The target is a BolA family transcriptional regulator from an unclassified member of the Pelagibacteraceae, and the sequence used may be a single domain of it. The site is a mostly helical surface with an adjoining loop.

Target sequence: MINCMNLEKIKNLLINISQFEIIKIIDNSSSHASHKGVQGLLNNLTHVEIHVKNPNNLNRLDIHRQIYNNLNSEIELGLHSIEIKILKN

The binder is a 118-residue nanobody, numbered sequentially along its chain and not by an antibody scheme.

Starting design: QVQLVESGGGLVQPGGSLRLSCAASGFTFSRYSFNWYRQVPGQGLEWVTSILRDGSTRYADSVKGRFTVSRDNPKSTVSLQMNSLKPEDTGVYYCMAYYKSNRNLTHWGQGTQVTVSS

The predicted pose of the binder on its target:
Amino acid sequence: MINCMNLEKIKNLLINISQFEIIKIIDNSSSHASHKGVQGLLNNLTHVEIHVKNPNNLNRLDIHRQIYNNLNSEIELGLHSIEIKILKN
Amino acid sequence: QVQLVESGGGLVQPGGSLRLSCAASGFTFSRYSFNWYRQVPGQGLEWVTSILRDGSTRYADSVKGRFTVSRDNPKSTVSLQMNSLKPEDTGVYYCMAYYKSNRNLTHWGQGTQVTVSS
């Protein structure tokens, strides 16, 4: 889990979501480069991929809104690509 | 009661412009930050832009240089100027208001349709 510390922040922001399951969070912020925000000294995520399972059959818009409601601070810090994949149940 | 109402959507040709408006009521506008999202047909939401309570802005790479977000605190309005529109900008545009990281103080509008088609 090479980027576990960067992703733990995202996990903690989403921890109170109970209506669907967060299966995996992937850091896509360029796997081989020091992809930093402004100064290269910040370990800000820019691109994440979030995989969810939807056992309660929420519509896609509701799932996305719940995730985005919790990620405002990260968008302010430089997160600007969030891909949400809803896995088959 | 809290309300966000988007307006200004419509049908426009590629290369055209539209100006969206988000009128807010029922909360202290100047203390909130705002996001614009868009829902592409058959897909979920894509973040487009943010304007923070201090007036600073953020843009998705796909719209940077073409879109400009602004806020008018006295009129409780957020605007999104969209220039050089492309078919891939088609979607329902939603205004969202938030206060710090408190998810219980997030508010979403009903959306306005933007269609870019020849």
């Amino acid at each position: 889990m090479i980027n576990c510390m960067n992703l733990e922040k995202i996990k903690n922001l989403l921890i109170n979501i109970s209506q669907f399951e967060i299966i995996k969070i992937i850091d896509n912020s360029s796997s081989h480069a020091s992809h930093k925000g402004v100064q290269g000294l910040l370990n800000n995520l820019t691109h994440v991929e979030i995989h969810v399972k939807n056992p309660n059959n929420l519509n896609r818009l509701d799932i996305h809104r719940q995730i985005y409601n919790n990620l405002n601070s990260e968008i302010e810090l430089g997160l600007h690509s969030i891909e949400i994949k809803i896995l088959k149940n | 009661q809290v309300q966000l109402v988007e307006s200004g959507g419509g049908l426009v040709q590629p290369g055209g412009s539209l100006r969206l408006s988000c009128a807010a009521s029922g909360f202290t506008f100047s203390r909130y930050s705002f996001n614009w999202y868009r829902q592409v047909p058959g897909q979920g939401l894509e973040w487009v832009t943010s304007i923070l309570r201090d007036g600073s802005t953020r843009y998705a790479d796909s719209v940077k240089g073409r879109f400009t977000v602004s806020r008018d605190n006295p009129k409780s309005t957020v605007s999104l100027q969209m220039n050089s529109l492309k078919p891939e900008d088609t979607g329902v545009y939603y205004c969202m208001a938030y206060y710090k990281s408190n998810r219980n103080l997030t508010h979403w509008g009903q959306g306005t349709q933007v269609t870019v088609s020849s």

All structures and binding changes described here come from computer prediction, not from experiment.

The site spans helical target residues from R60 to E76, plus H80 in the loop. In the starting design, framework residues Y37, L45, W47 and W108 cover the target's L61, H64, R65, Y68, I75 and H80. The nanobody's CDR loops meet the polar target residues N69, N72 and E76. Each round modifies the current lead, initially this design, and is judged against it.

Round 1 combines R31D in CDR1, L52K in CDR2, and R103P and T106V in CDR3, and predicted binding is about the same. Position 31 makes no stable contact before or after. K52 packs against the target's E76 as leucine did, without forming a salt bridge, and V106 keeps threonine's packing on the target's N69. P103 settles against the target's N69 and N70, which arginine only grazed. Elsewhere, the binder's R58 gains contacts while its M96 loses one. The substitutions are not kept.

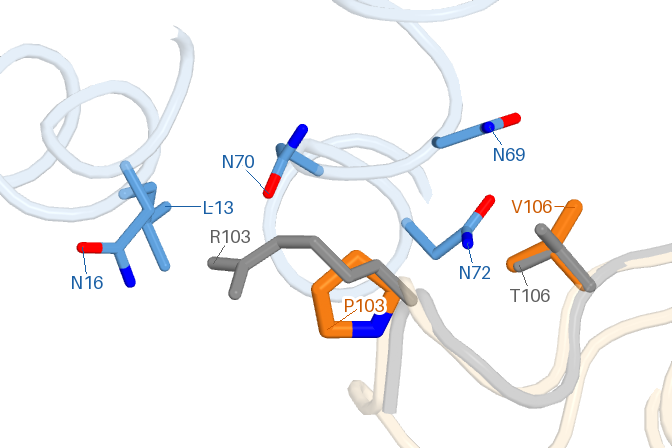
R103P and T106V near the target's N69, N70 and N72, with old side chains in gray, new ones in orange and target residues in blue. Throughout, dashed lines are the polar contacts of just the one model drawn; the discussion ignores those that don't recur across predictions.

Round 2 tries S50E in CDR2, and the design is predicted to bind far worse. The original serine only brushes the target's I75. The variant has no reliable pose, so its contacts cannot be read, but a plausible cause is repulsion between the new carboxylate and the target's nearby E76. Serine stays.

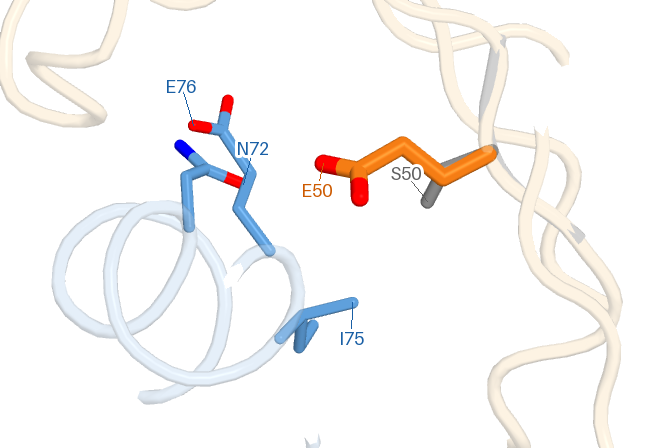
S50E laid onto the earlier design's pose, with the target's N72, I75 and E76.

In round 3, Y98L in CDR3 makes the modelled interface deteriorate sharply. Tyrosine packs against the target's N72 and E76 and hydrogen-bonds to E76, whereas the leucine variant cannot be placed with confidence. Leucine's side chain cannot form hydrogen bonds, which probably suits it poorly to these polar neighbours. It is discarded.

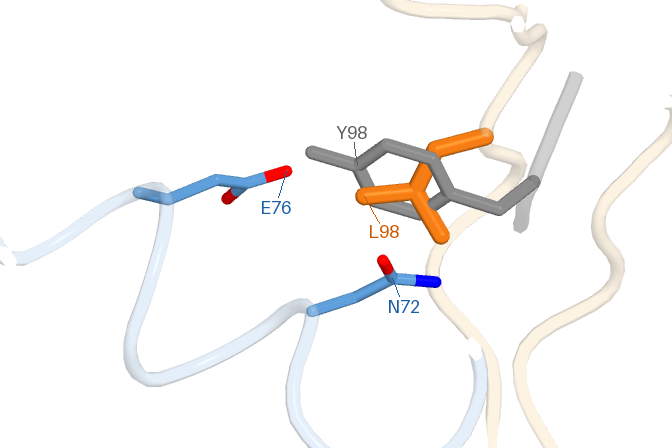
Y98L beside the target's N72 and E76.

Round 4 tests R103F in CDR3 and leaves predicted binding essentially unchanged. Arginine makes only glancing contact with the target's N16, N69 and N70, and phenylalanine finds no lasting partner. The binder's M96 also loses its packing on the target's N69. Exchanging one largely unengaged side chain for another seems to matter little, and the current lead stands.

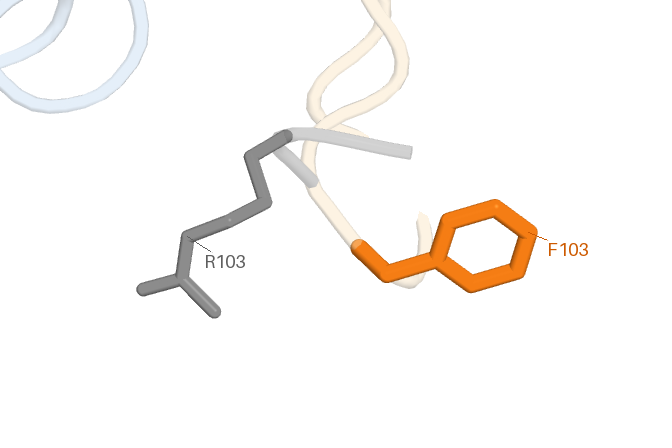
R103F, with the old binder laid onto the new pose and no target residue close enough to draw.

Round 5 brings together S33L in CDR1 and Y98R, R103Y and T106Q in CDR3, and predicted binding is much weaker. Beforehand, S33 skims the target's E76, Y98 hydrogen-bonds to it, R103 is at the periphery and T106 rests on the target's N69. No trustworthy pose emerges afterwards. Losing Y98 is one suspect, but four simultaneous changes cannot be separated, and all are dropped.

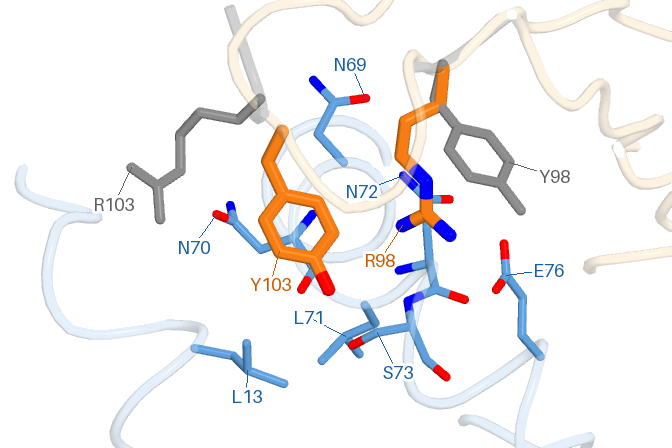
R103Y and Y98R laid onto the earlier design's pose, with target residues including N69, N70, N72 and E76.

Round 6 makes the substitution Y98H, and the modelled interface improves. Histidine keeps the hydrogen bond to the target's E76, adds one to N72, and packs against N72 and S73. Nearby, the binder's S33 and Y37 gain hydrogen bonds to the target's E76 and N72 respectively. A compact ring that can both donate and accept hydrogen bonds appears to fit this polar patch well. This variant becomes the current lead.

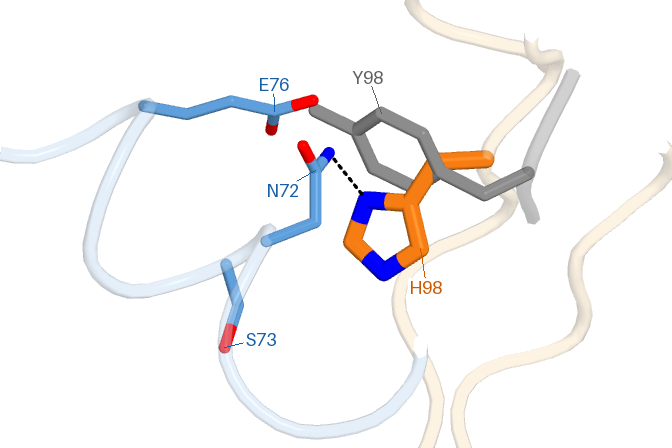
Y98H with the target's N72, S73 and E76.

Round 7 pairs S50K and R58I in CDR2 with H98N and T106Y in CDR3, and the result is predicted to bind worse. K50 reaches much further than serine, making a salt bridge with the target's E76 and hydrogen bonds to N72. However, I58 loses arginine's hydrogen bond to the backbone of the target's I75, N98 gives up both of histidine's hydrogen bonds, and Y106 packs on the target's N69 without the bond threonine makes in the current lead. These losses may outweigh the salt bridge, though lysine's own effect is unknown. Nothing is carried forward.

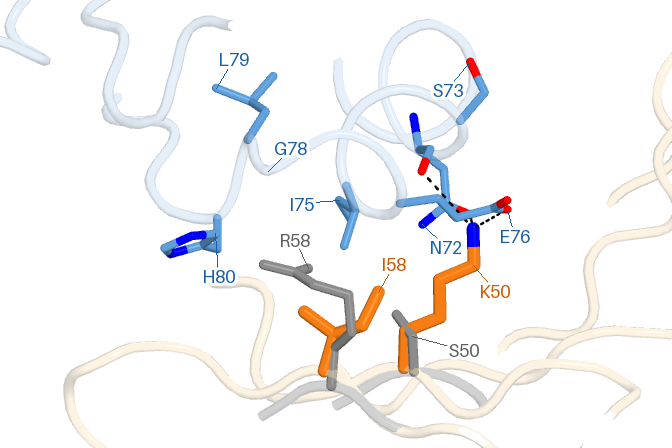
R58I and S50K with target residues including N72, I75, E76 and G78.

With S50M in round 8, predicted binding is stronger. Where serine hardly reaches the target, methionine packs against its N72, I75 and E76. The binder's S33 switches its hydrogen bond from the target's E76 to N72, and Y37 loses its bond to N72. The likely explanation is that a long, flexible, uncharged side chain fills space that serine left empty, without bringing a negative charge close to E76 as glutamate would. M50 joins H98 in the current lead.

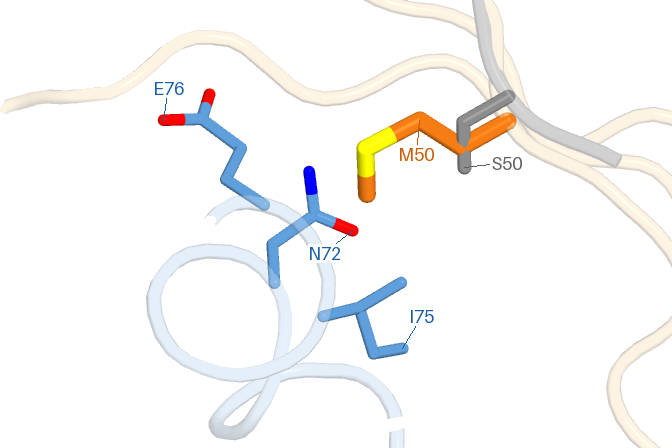
S50M with the target's N72, I75 and E76.

Round 9 applies R31D in CDR1, R53T in CDR2, and H98Y and R103P in CDR3, and the design is predicted to bind better. Positions 31 and 53 have no persistent target contact in either form. In the M50 background, H98 contacts only the target's N72; tyrosine keeps that packing and trades the hydrogen bond to N72 for one to E76. P103 adds packing on the target's N69 and N70, and proline may also stiffen the loop.

No single substitution can be credited, particularly as R31D and R103P were part of a neutral combination in round 1. The return of tyrosine hints that the preferred residue at 98 may depend on its neighbours. All four substitutions enter the current lead.

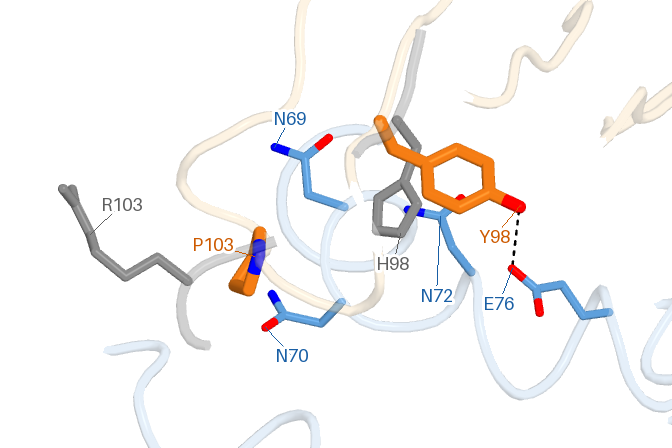
H98Y and R103P with the target's N69, N70, N72 and E76.

In round 10, L52R and R58Y in CDR2 accompany Y98R and T106V in CDR3, and the modelled interface deteriorates greatly. In the current lead, the binder's L52, R58 and Y98 all engage the target's E76, through packing, a bond to its backbone and another hydrogen bond respectively, while T106 bonds to the target's N69. The variant yields no dependable pose. Replacing three partners of E76 at once may be too disruptive, even with positive charges on offer. The set is rejected.

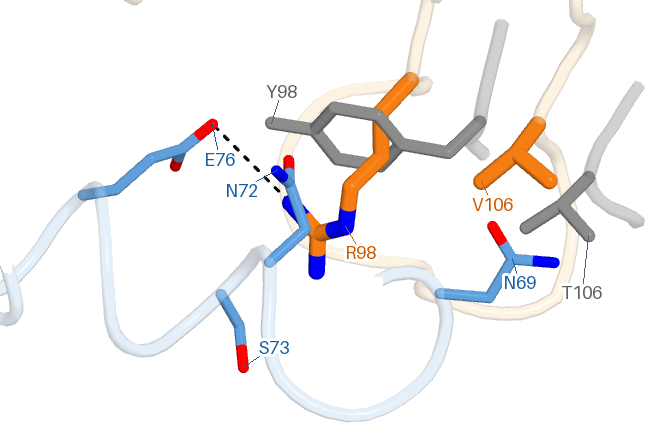
Y98R and T106V with the target's N69, N72, S73 and E76.

Round 11 tries Y98L in the new background, and predicted binding is far weaker. Leucine still packs on the target's N72, but the hydrogen bond to E76 is gone, and the binder's M50 loses contact with N72. A new bond from the binder's S101 to the target's E76 apparently does not compensate. Together with round 3, this suggests that nonpolar packing alone is insufficient at position 98. Tyrosine stays.

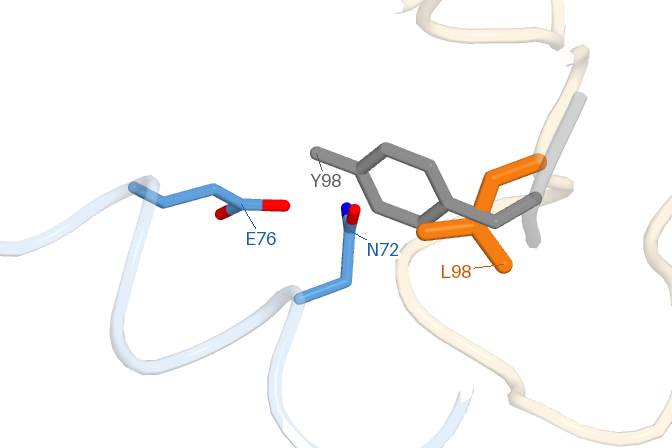
Y98L next to the target's N72 and E76.

Round 12 introduces L52F in CDR2, and the variant is predicted to bind much worse. Phenylalanine packs on the target's E76 just as leucine does, and the only contact lost is between the binder's M50 and the target's N72. The rigid ring may disturb the local fit, but the contacts do not fully explain so large a drop. Leucine is retained.

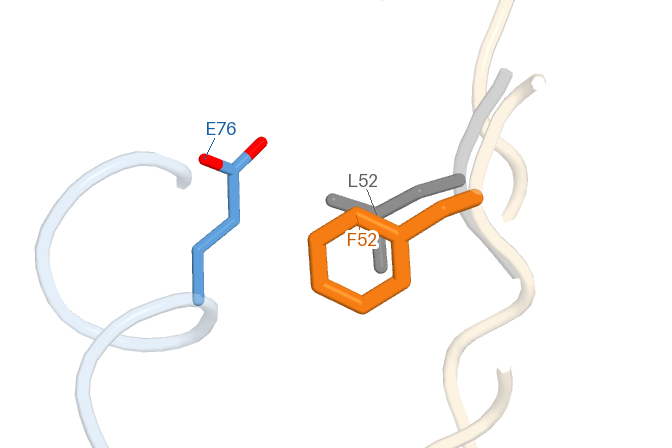
L52F beside the target's E76.

Round 13 tests Y98Q, and the modelled interface holds about level. Glutamine gives up the hydrogen bond to the target's E76 but bonds to N72 and the backbone of N69, while still packing on N72. The binder's S33 gains a bond to the target's N72, and T106 loses its bond to N69. Position 98 therefore seems to need well-placed hydrogen bonds more than an aromatic ring or one particular partner. With no clear gain, the current lead is unchanged.

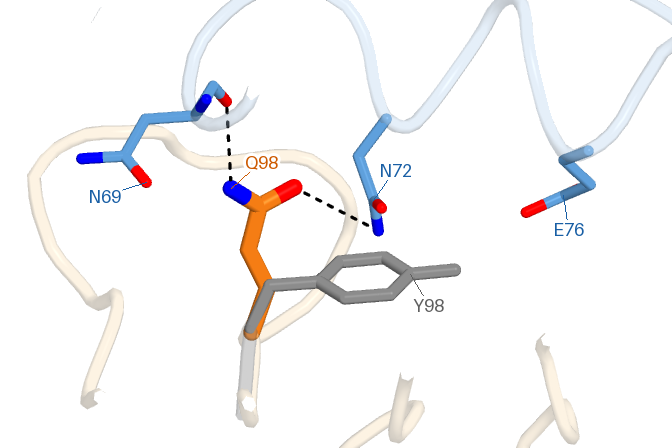
Y98Q with the target's N69, N72 and E76.

With L52Y in round 14, predicted binding is much weaker. Tyrosine keeps the packing on the target's E76 and adds a hydrogen bond to its backbone, yet the binder's M50 again loses contact with the target's N72. Both aromatic replacements thus behave alike, suggesting that a ring fits poorly here and that an extra hydrogen bond cannot rescue it. The substitution is dropped.

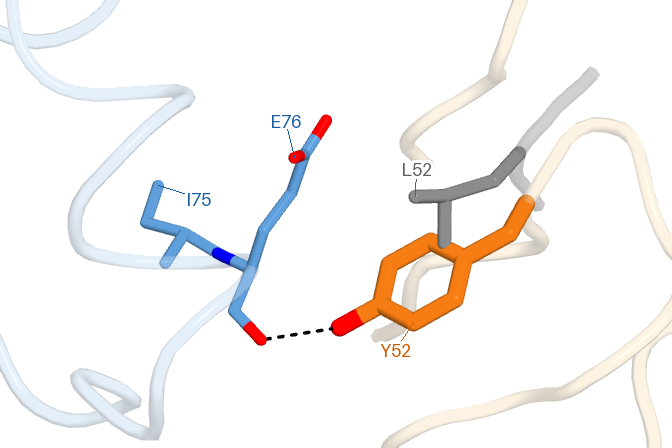
L52Y with the target's I75 and E76.

Round 15 combines L52I in CDR2 with Y98H, S101Y and T106Y in CDR3, and the design is predicted to bind worse. I52, H98 and Y106 reproduce the contacts of the residues they replace, while Y101 loses serine's faint touch on the target's S73. The larger shifts are indirect: the binder's N35 loses its hydrogen bond to the target's N72, and P103 leaves N69 and N70. These losses may outweigh some new framework contacts, but they cannot be traced to one substitution. The current lead remains.

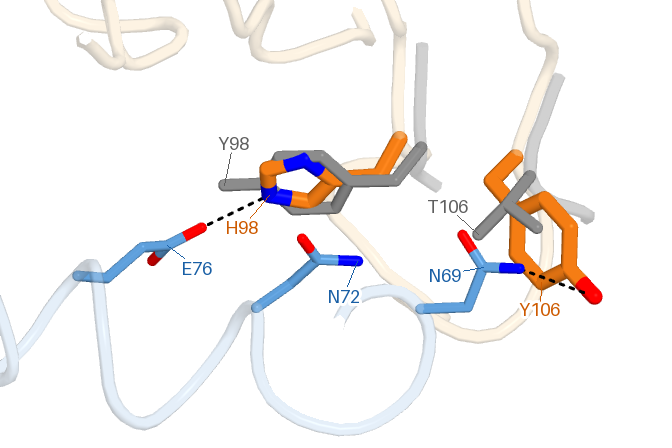
Y98H and T106Y with the target's N69, N72 and E76.

Round 16 makes M50S in CDR2 along with S101A, P103R and L105T in CDR3, and the modelled interface deteriorates severely. Serine gives up methionine's packing on the target's N72, I75 and E76, and neither A101 nor T105 holds a contact. R103 trades proline's packing on the target's N69 and N70 for contacts with N72 and S73 and a salt bridge to E76. Given round 8, losing methionine probably contributes, although it is not isolated here. None of these substitutions is kept.

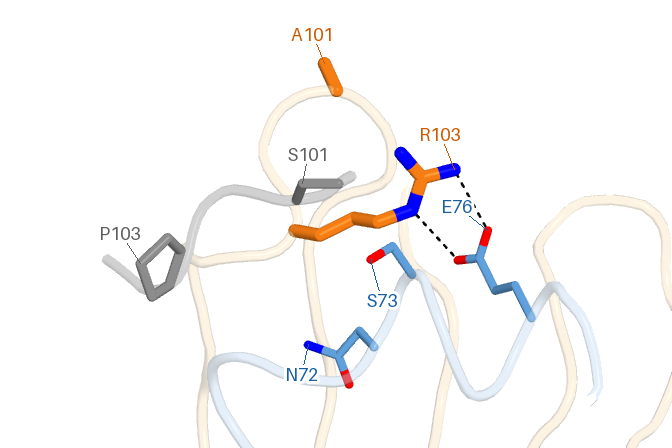
P103R and S101A, with the old binder laid onto the new pose, near the target's N72, S73 and E76.

The best design overall is the one from round 9, which differs from the start by R31D, S50M, R53T and R103P. Its interface is modelled with confidence, and it is predicted to bind far better than the starting design.

Final design: QVQLVESGGGLVQPGGSLRLSCAASGFTFSDYSFNWYRQVPGQGLEWVTMILTDGSTRYADSVKGRFTVSRDNPKSTVSLQMNSLKPEDTGVYYCMAYYKSNPNLTHWGQGTQVTVSS

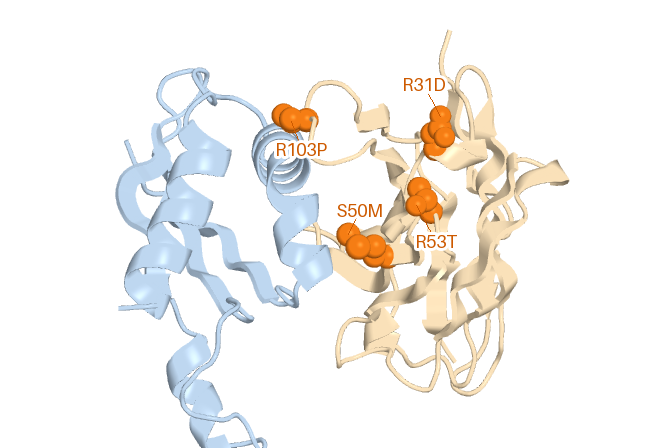
The whole final complex, with the target in pale blue, the binder in pale orange and the side chains that differ from the start as orange spheres.

For this target, the predictions favor a hydrophobic framework face, with the binder's Y37, L45, W47 and W108 covering the target's L61, H64, R65, Y68, I75 and H80, although these framework positions were never varied. Beside it lies a polar network, in which the binder's N35 bonds to the target's N72, R58 to the backbone of E76, and T106 and W108 to N69. Binder position 50 does best with methionine, packed against the target's N72, I75 and E76. Position 98 needs a side chain that reaches and hydrogen-bonds to the target's N72 or E76, such as tyrosine, histidine or glutamine, depending on context. Leucine suits position 52, and proline at 103 adds packing, though its individual benefit is unproven.

The predictions argue against glutamate at 50, leucine at 98 and aromatic rings at 52. Arginine at 98 is doubtful too, but appeared only alongside other changes. A salt bridge to the target's E76 is not enough by itself: both variants that formed one also gave up existing contacts and were predicted to bind worse.